# Side-chain swaps in a nanobody against a Chitinophaga immunity protein

The target was an Immunity protein 35 domain-containing protein from Chitinophaga.

Target sequence: MVTYQEALGIIKKYLNIDQDASFFIMEDKTVEFEYGWVFFYQTTDYIEINGVKVGLGGNAPYIVDKRDGSVHVTGTAYPHQKYINDYIEKVKHLGE

Starting nanobody, numbered sequentially: QVQLVESGGGLVQAGDSLRLACAASGITSSIFIMGWFRQAPGKEREYIARIFVSVDLAYYADSVKGRYTISRDNAKNTAYLQMNSLKPEDTANYYCAARVPHRGLSDGDEYDYWGQGTQVTVSS

Structure prediction before any mutation:
């Protein structure tokens, strides 16, 4: 199994975070599930609208599969739990 | 399917360096992880290092950290293990292994393909 520290390194490298400090991984938001982790990220830059700091929208979280280290993009059209459930269902069907 | 062939083993003196190669052939675009293992006589196989292919990110076992470097040549589908400051304790049969995308629930911890090994012998 890929370890959490390896998965974190994978997604940081995938997003080029060490070379481009425009983004950071929200580690306190990471969701672990049976087949891996969901990593959330946000921009380090904020814009201010009427005194409210607003980060960049449309940041689809990423799944890192703990079985092979593969990276899978989710989406922003639904809550992230739906994308997790869809991924779990896909994996279970392939195993049938 | 993937075939792995190790090369570069041999007899060297303590303190020498040696570079092992693992050439992959077949459906190599499916490889997500390449790893190096070793087995000394009478001992269990020991993990040494692995590289996550898509992001070119390497990890090492503590026993070899700082002395060994894993790298890859994408054009040749070849992984390399540079071994420096070799000790007699590094004497072993060295194996390359590959992990491909796993689509089912079975076999989450094993590598899917293994090479036949290359012998490294380090004399004092």
């Amino acid at each position: 199994m890929v370890t959490y520290q390896e998965a974190l390194g994978i997604i940081k490298k995938y997003l080029n975070i060490d070379q481009d400090a425009s983004f950071f991984i929200m580690e306190d938001k990471t969701v672990e599930f049976e087949y891996g982790w969901v990593f959330f990220y946000q921009t380090t830059d904020y814009i201010e609208i009427n005194g409210v700091k607003v980060g960049l929208g449309g940041n689809a979280p990423y799944i890192v599969d703990k079985r092979d280290g593969s990276v899978h993009v989710t989406g922003t059209a639904y809550p992230h739990q739906k994308y997790i459930n869809d991924y779990i269902e896909k994996v279970k069907h392939l195993g049938e | 399917q993937v075939q792995l062939v190790e090369s570069g083993g041999g007899l060297v003196q303590a303190g020498d360096s040696l570079r092992l190669a693992c050439a992959a052939s077949g459906i190599t675009s499916s490889i997500f992880i390449m790893g190096w293992f070793r087995q000394a006589p009478g001992k269990e196989r020991e993990y040494i290092a692995r590289i996550f292919v898509s992001v070119d990110l390497a990890y090492y076992a503590d026993s070899v950290k700082g002395r060994y470097t894993i790298s890859r040549d994408n054009a040749k589908n070849t992984a390399y293990l540079q071994m420096n400051s070799l000790k007699p304790e590094d004497t072993a049969n060295y194996y390359c292994a590959a992990r491909v995308p796993h689509r089912g629930l079975s076999d989450g911890d094993e590598y899917d393909y293994w090479g036949q090994g290359t012998q490294v012998t380090v004399s004092s």

Every structure here, and every gain, loss or tie in binding, was computed rather than measured.

## 1. R99D + D109M

In the nanobody's CDR3, R99 hydrogen-bonded to the backbone of target R67 and lay against target D68, while D109 had no consistent partner. Predicted affinity fell sharply, and no reliable complex emerged. An aspartate at 99 would lose the hydrogen-bond donor and might repel D68, although D109M could also have contributed.

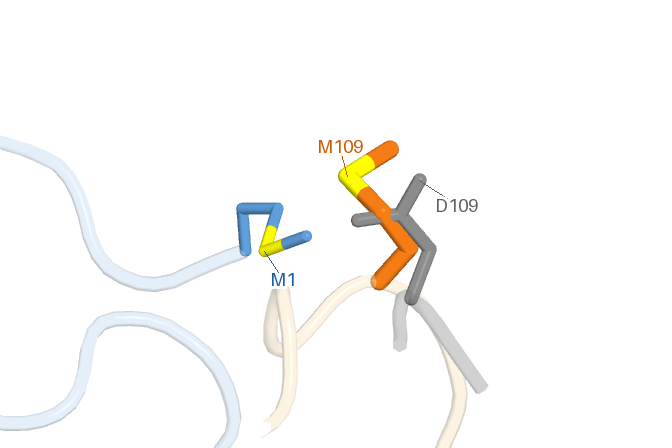
D109M near target M1, with the old side chain in gray, the new one in orange and target residues in blue. In every panel, a dashed line is a polar contact in that particular model; the text goes by what most predictions agree on, which may be fewer bonds.

## 2. Y59R + L105F

Y59 in CDR2 rested on the target's helical E6, and L105 in CDR3 on its loop residue Y35. This variant was predicted to bind far worse and had no dependable placement. Arginine near glutamate and phenylalanine near tyrosine both sound reasonable, so the contacts offered no clear explanation.

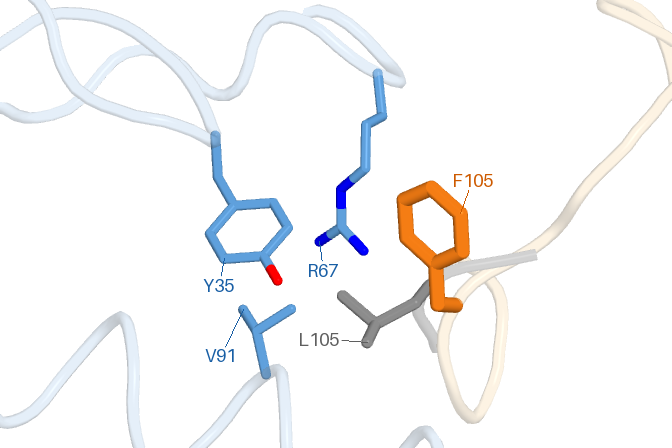
L105F with target Y35, R67 and V91.

## 3. R103W + G104D

Within CDR3, R103 grazed target R67, V91, L94 and G95, and G104 made a backbone hydrogen bond to R67. Computed binding went down steeply, leaving the binding mode uncertain. Glycine may have allowed a turn that aspartate could not, or the tryptophan may have crowded the loop.

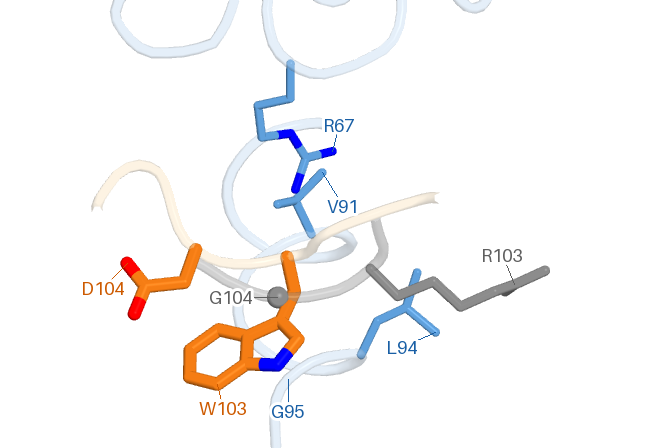
R103W + G104D with target R67, V91, L94 and G95.

## 4. I33K + L57T

I33 in CDR1 leaned on target D68, and L57 in CDR2 covered target G9 and I10. The pair was computed to be very unfavorable, with no convincing docked structure. Both swaps gave up hydrophobic surface, which perhaps outweighed any attraction between lysine and D68.

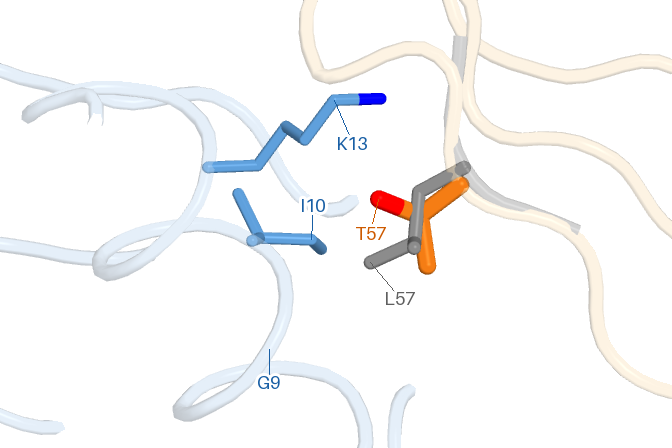
L57T with target G9, I10 and K13.

## 5. Y59S + P101L

Y59 sat against target E6, while P101 in CDR3 only brushed target D68. Predicted affinity rose, and this became the parent sequence.

S59 kept the contact with E6 and added a hydrogen bond, whereas L101 found no stable partner. Nanobody L57 now also reached target E6 and K13, and H102 settled against target R67. A small hydroxyl side chain plausibly suited the glutamate, though the two swaps were not tested separately.

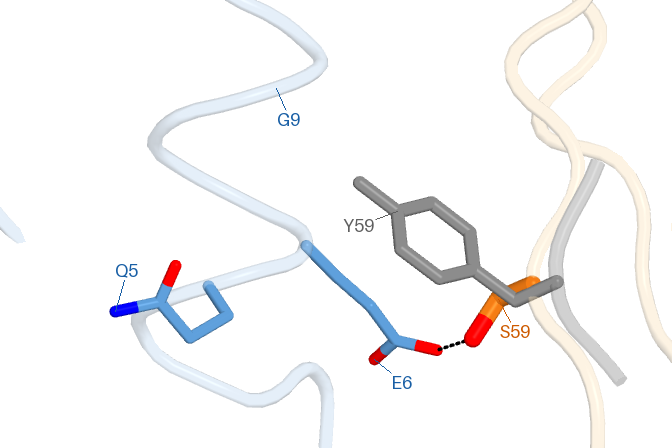
Y59S with target Q5, E6 and G9.

## 6. H102D + L105Y

In CDR3, H102 contacted target R67 and L105 contacted target Y35. The variant was predicted to bind worse than the parent sequence. D102 just skimmed target D68, and Y105 just skimmed R67. Losing both firm contacts probably hurt, as might placing one carboxylate beside another.

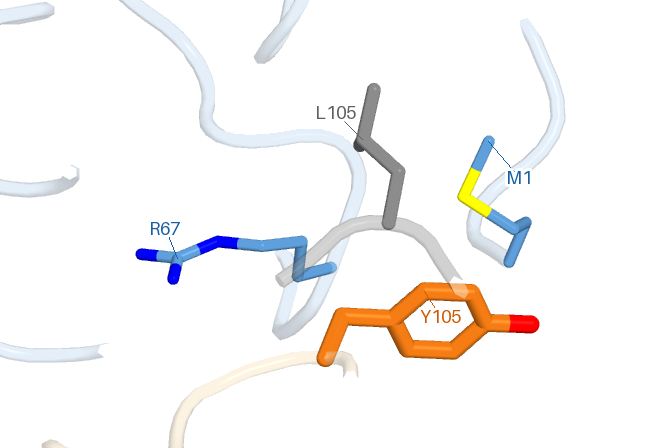
L105Y with target M1 and R67.

## 7. I33Y + D109Y

I33 lay against target D68, and D109 had no lasting contact. Predicted affinity dropped a long way, and the complex could not be modelled reliably. Both variants that changed I33 had now fared badly, but so had both that changed D109, leaving the cause open.

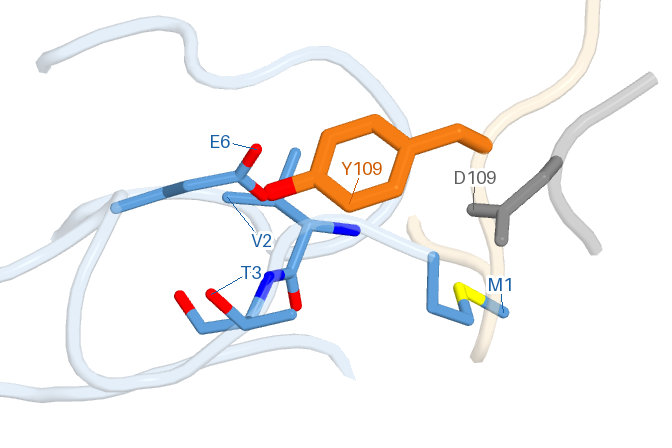
D109Y with target M1, V2, T3 and E6.

## 8. F32R + L57Y

F32 in CDR1 touched target D68 and S70, while L57 lay along the target helix at E6, G9, I10 and K13. Computed binding went up, and both swaps entered the parent sequence.

R32 retained only D68, and Y57 covered E6, G9 and I10. Elsewhere, nanobody S54 hydrogen-bonded to the backbone of target G69 and R103 met target L94 and G95, while H102 stopped packing against R67. A broad ring may fit the flat patch left by glycine 9, and arginine may complement the acidic D68, though no salt bridge appeared.

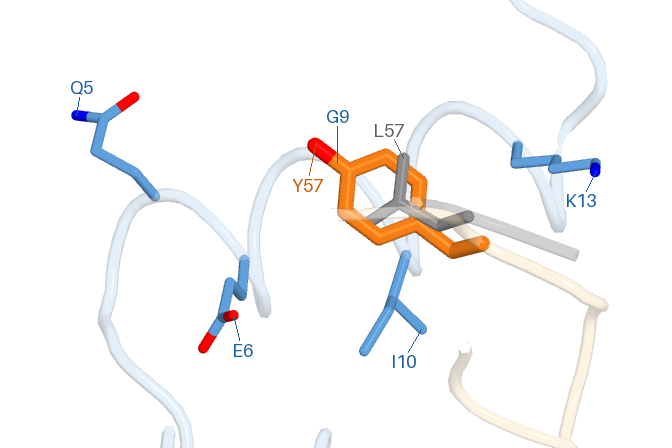
L57Y with target Q5, E6, G9, I10 and K13.

## 9. Y57V + S59Y

Y57 spanned target E6, G9 and I10, and S59 hydrogen-bonded to E6. These swaps were computed to be strongly unfavorable.

V57 reached only I10, although Y59 touched E6 and bonded to its backbone. Nanobody F52 gained target G69, but S54 lost its bond there, and V55 and D56 lost their backbone bonds to target K13. Valine was probably too short to cover the helix, and restoring tyrosine at 59 may have compounded the loss.

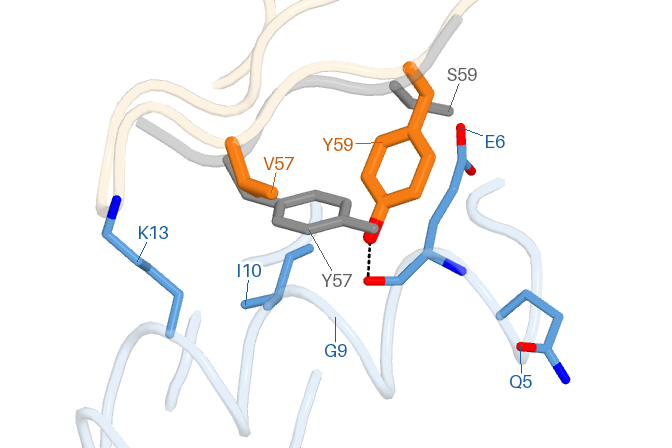
Y57V + S59Y with target Q5, E6, G9, I10 and K13.

## 10. S59E + S106Y

S59 was hydrogen-bonded to target E6, and S106 in CDR3 lightly touched target M1. The variant was predicted to bind much worse, with no trustworthy orientation. Repulsion between E59 and target E6 was a likely cause, though the added bulk at 106 could not be excluded.

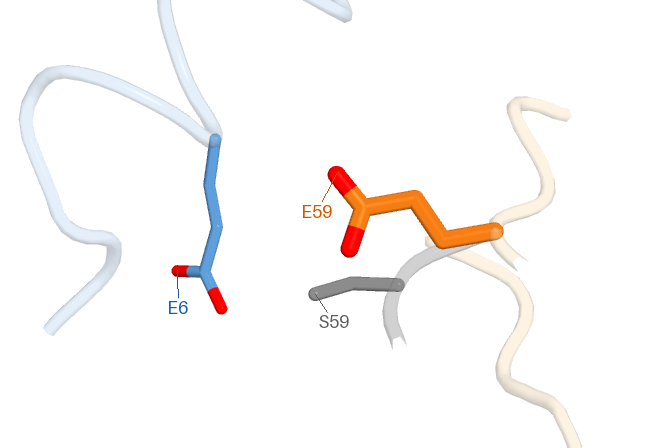
S59E with target E6.

## 11. V55T + L101I

V55 in CDR2 nestled against target I10, K13 and Y14 and made a backbone bond to K13. L101 by now touched target E96. Predicted affinity stayed about level, and the parent sequence was kept.

T55 only grazed its neighbors, and I101 had no regular partner. Nanobody Y57 gained K13, while S54 and D56 lost their hydrogen bonds to the target. Both swaps roughly preserved size, which may explain the tolerance, but the thinner contacts alone would have suggested a loss.

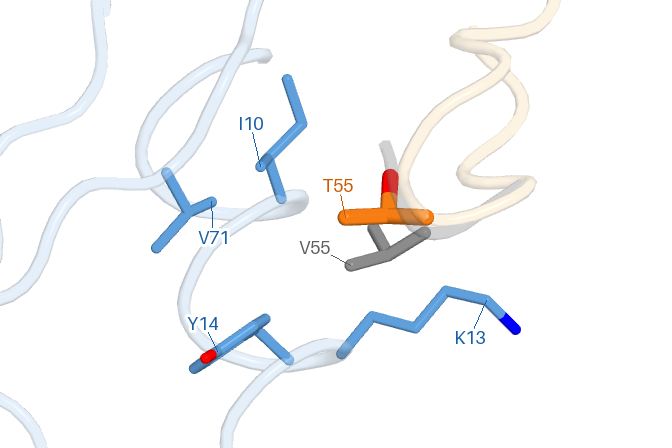
V55T with target I10, K13, Y14 and V71.

## 12. L101P + L105W

L101 rested on target E96, and L105 on target E34, Y35 and R67. The pair was computed to be favorable and was carried into the parent sequence.

The restored P101 merely brushed target D68, but W105 lay against target M1, Y35, K66 and R67 and hydrogen-bonded to E34. Nanobody G104 gained a backbone-to-backbone bond with target V91, R103 met K92 and F52 met G69, while S54 lost its bond to G69.

The indole offered a wide face and an NH donor, and proline may have stiffened the loop. Aromaticity alone seemed insufficient, since the variants carrying phenylalanine or tyrosine at 105 had lost ground, albeit alongside other swaps.

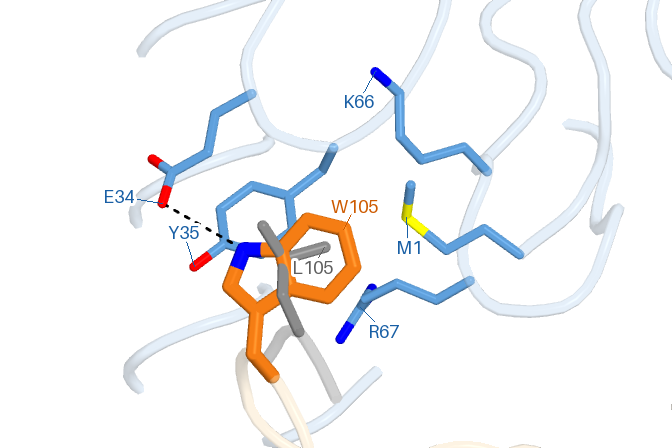
L105W with target M1, E34, Y35, K66 and R67.

## 13. S54G + G104P

S54 in CDR2 skimmed target I10, G69 and V71, while the G104 backbone bonded to target R67 and V91. Computed binding went down.

G54 made no consistent contact. P104 pressed against target Y35, V91 and K92 but formed neither hydrogen bond. Nanobody W105 also lost target E34 and Y35, and R103 lost K92. Proline lacks a backbone NH and restricts the chain's shape, so it likely disturbed this part of CDR3.

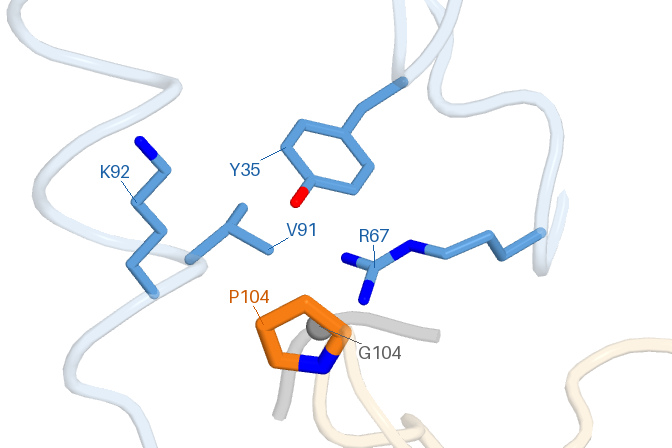
G104P with target Y35, R67, V91 and K92.

## 14. R50G + S54T

R50 in CDR2 formed a salt bridge with target E6 and a hydrogen bond to the backbone of target M1, whereas S54 made only glancing contacts. Predicted affinity fell heavily, and no credible complex was obtained. Removing the arginine that held both interactions seemed a likelier cause than adding a methyl group at 54.

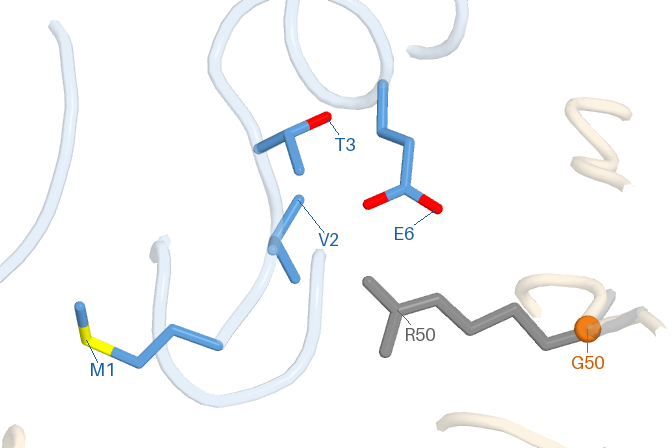
R50G with target M1, V2, T3 and E6.

## 15. D56Q + H102S

Both residues bonded through the backbone, D56 to target K13 and H102 to target R67. This variant was predicted to bind worse.

Q56 kept its bond, but S102 only lay against R67. Nanobody R32 gained a salt bridge to target D68, and W105 traded target M1 for K92. Meanwhile, R103 lost K92 and G104 lost its bond to V91. The losses clustered in CDR3, suggesting that histidine had helped position the loop.

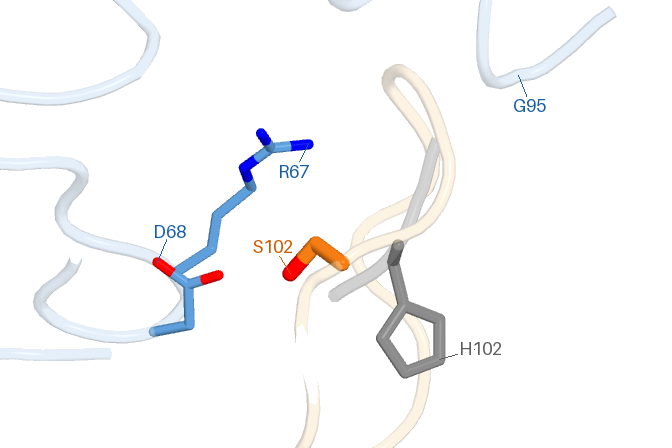
H102S with target R67, D68 and G95.

## 16. P101R + R103P

P101 lightly touched target D68, and R103 lay against target K92. The combination was computed to be unfavorable.

R101 found no steady partner, and P103 only grazed target G95. Hydrogen bonds vanished between nanobody H102 and target R67, G104 and target V91, and W105 and target E34. Moving the proline probably reshaped the loop and pulled these neighbors out of alignment.

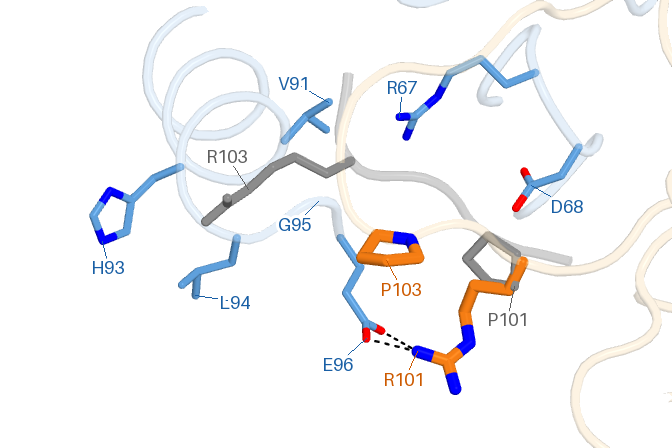
P101R + R103P with target R67, D68, V91, H93, L94, G95 and E96.

## 17. Y57R + R103L

Y57 covered target E6, G9 and I10, and R103 contacted target K92. Computed binding went down dramatically, with no well-defined complex. Arginine may have suited the nonpolar G9/I10 patch poorly, especially with target K13 nearby, though R103L could have shared the blame.

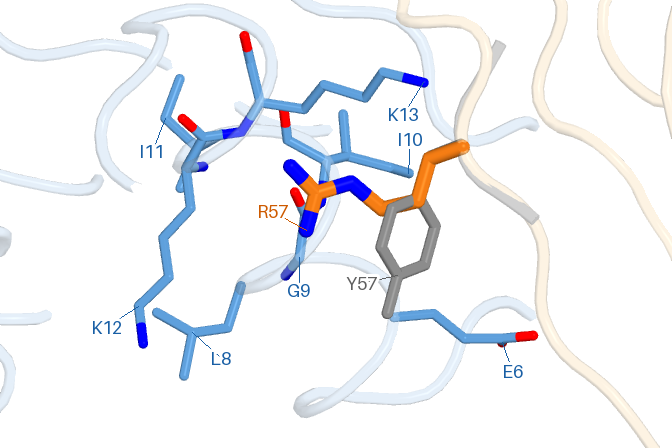
Y57R with target E6, G9, I10 and K13.

## What the predictions favor

The best design was variant 12, which differed from the start by F32R + L57Y + Y59S + L105W. It had a confidently modelled interface and was predicted to bind far better than the starting nanobody.

Final sequence: QVQLVESGGGLVQAGDSLRLACAASGITSSIRIMGWFRQAPGKEREYIARIFVSVDYASYADSVKGRYTISRDNAKNTAYLQMNSLKPEDTANYYCAARVPHRGWSDGDEYDYWGQGTQVTVSS

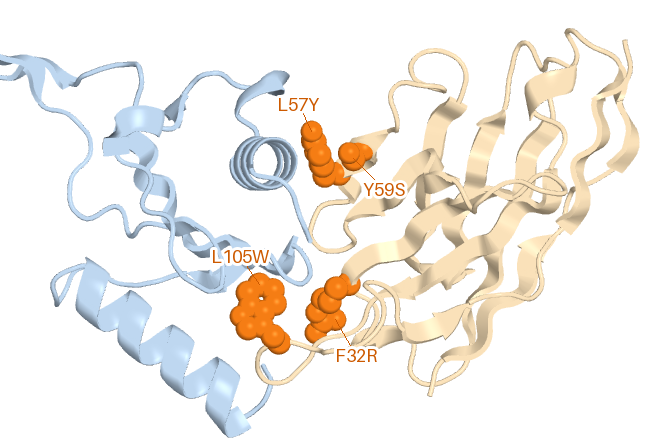
The final complex, with the target pale blue, the nanobody pale orange and side chains differing from the start as orange spheres.

Because swaps came in pairs, these single-position preferences remain inferences. Along the target helix from E6 to Y14, the predictions favored nanobody R50 and a small hydroxyl at 59 to engage E6. They also favored nonpolar cover over I10 from F52, V55 and a large residue at 57, where tyrosine did best. Threonine was tolerated at 55.

At the target's R67/D68 loop, the preferred design placed R32 and I33 against D68, and held R67 through backbone-mediated bonds involving R99, H102 and G104. R103 rested on target K92, while tryptophan at 105 spanned target M1, E34, Y35, K66 and R67.

The predictions argued against removing R50, putting acids near target E6 or D68, using short or charged side chains at 57, and introducing proline at 103 or 104.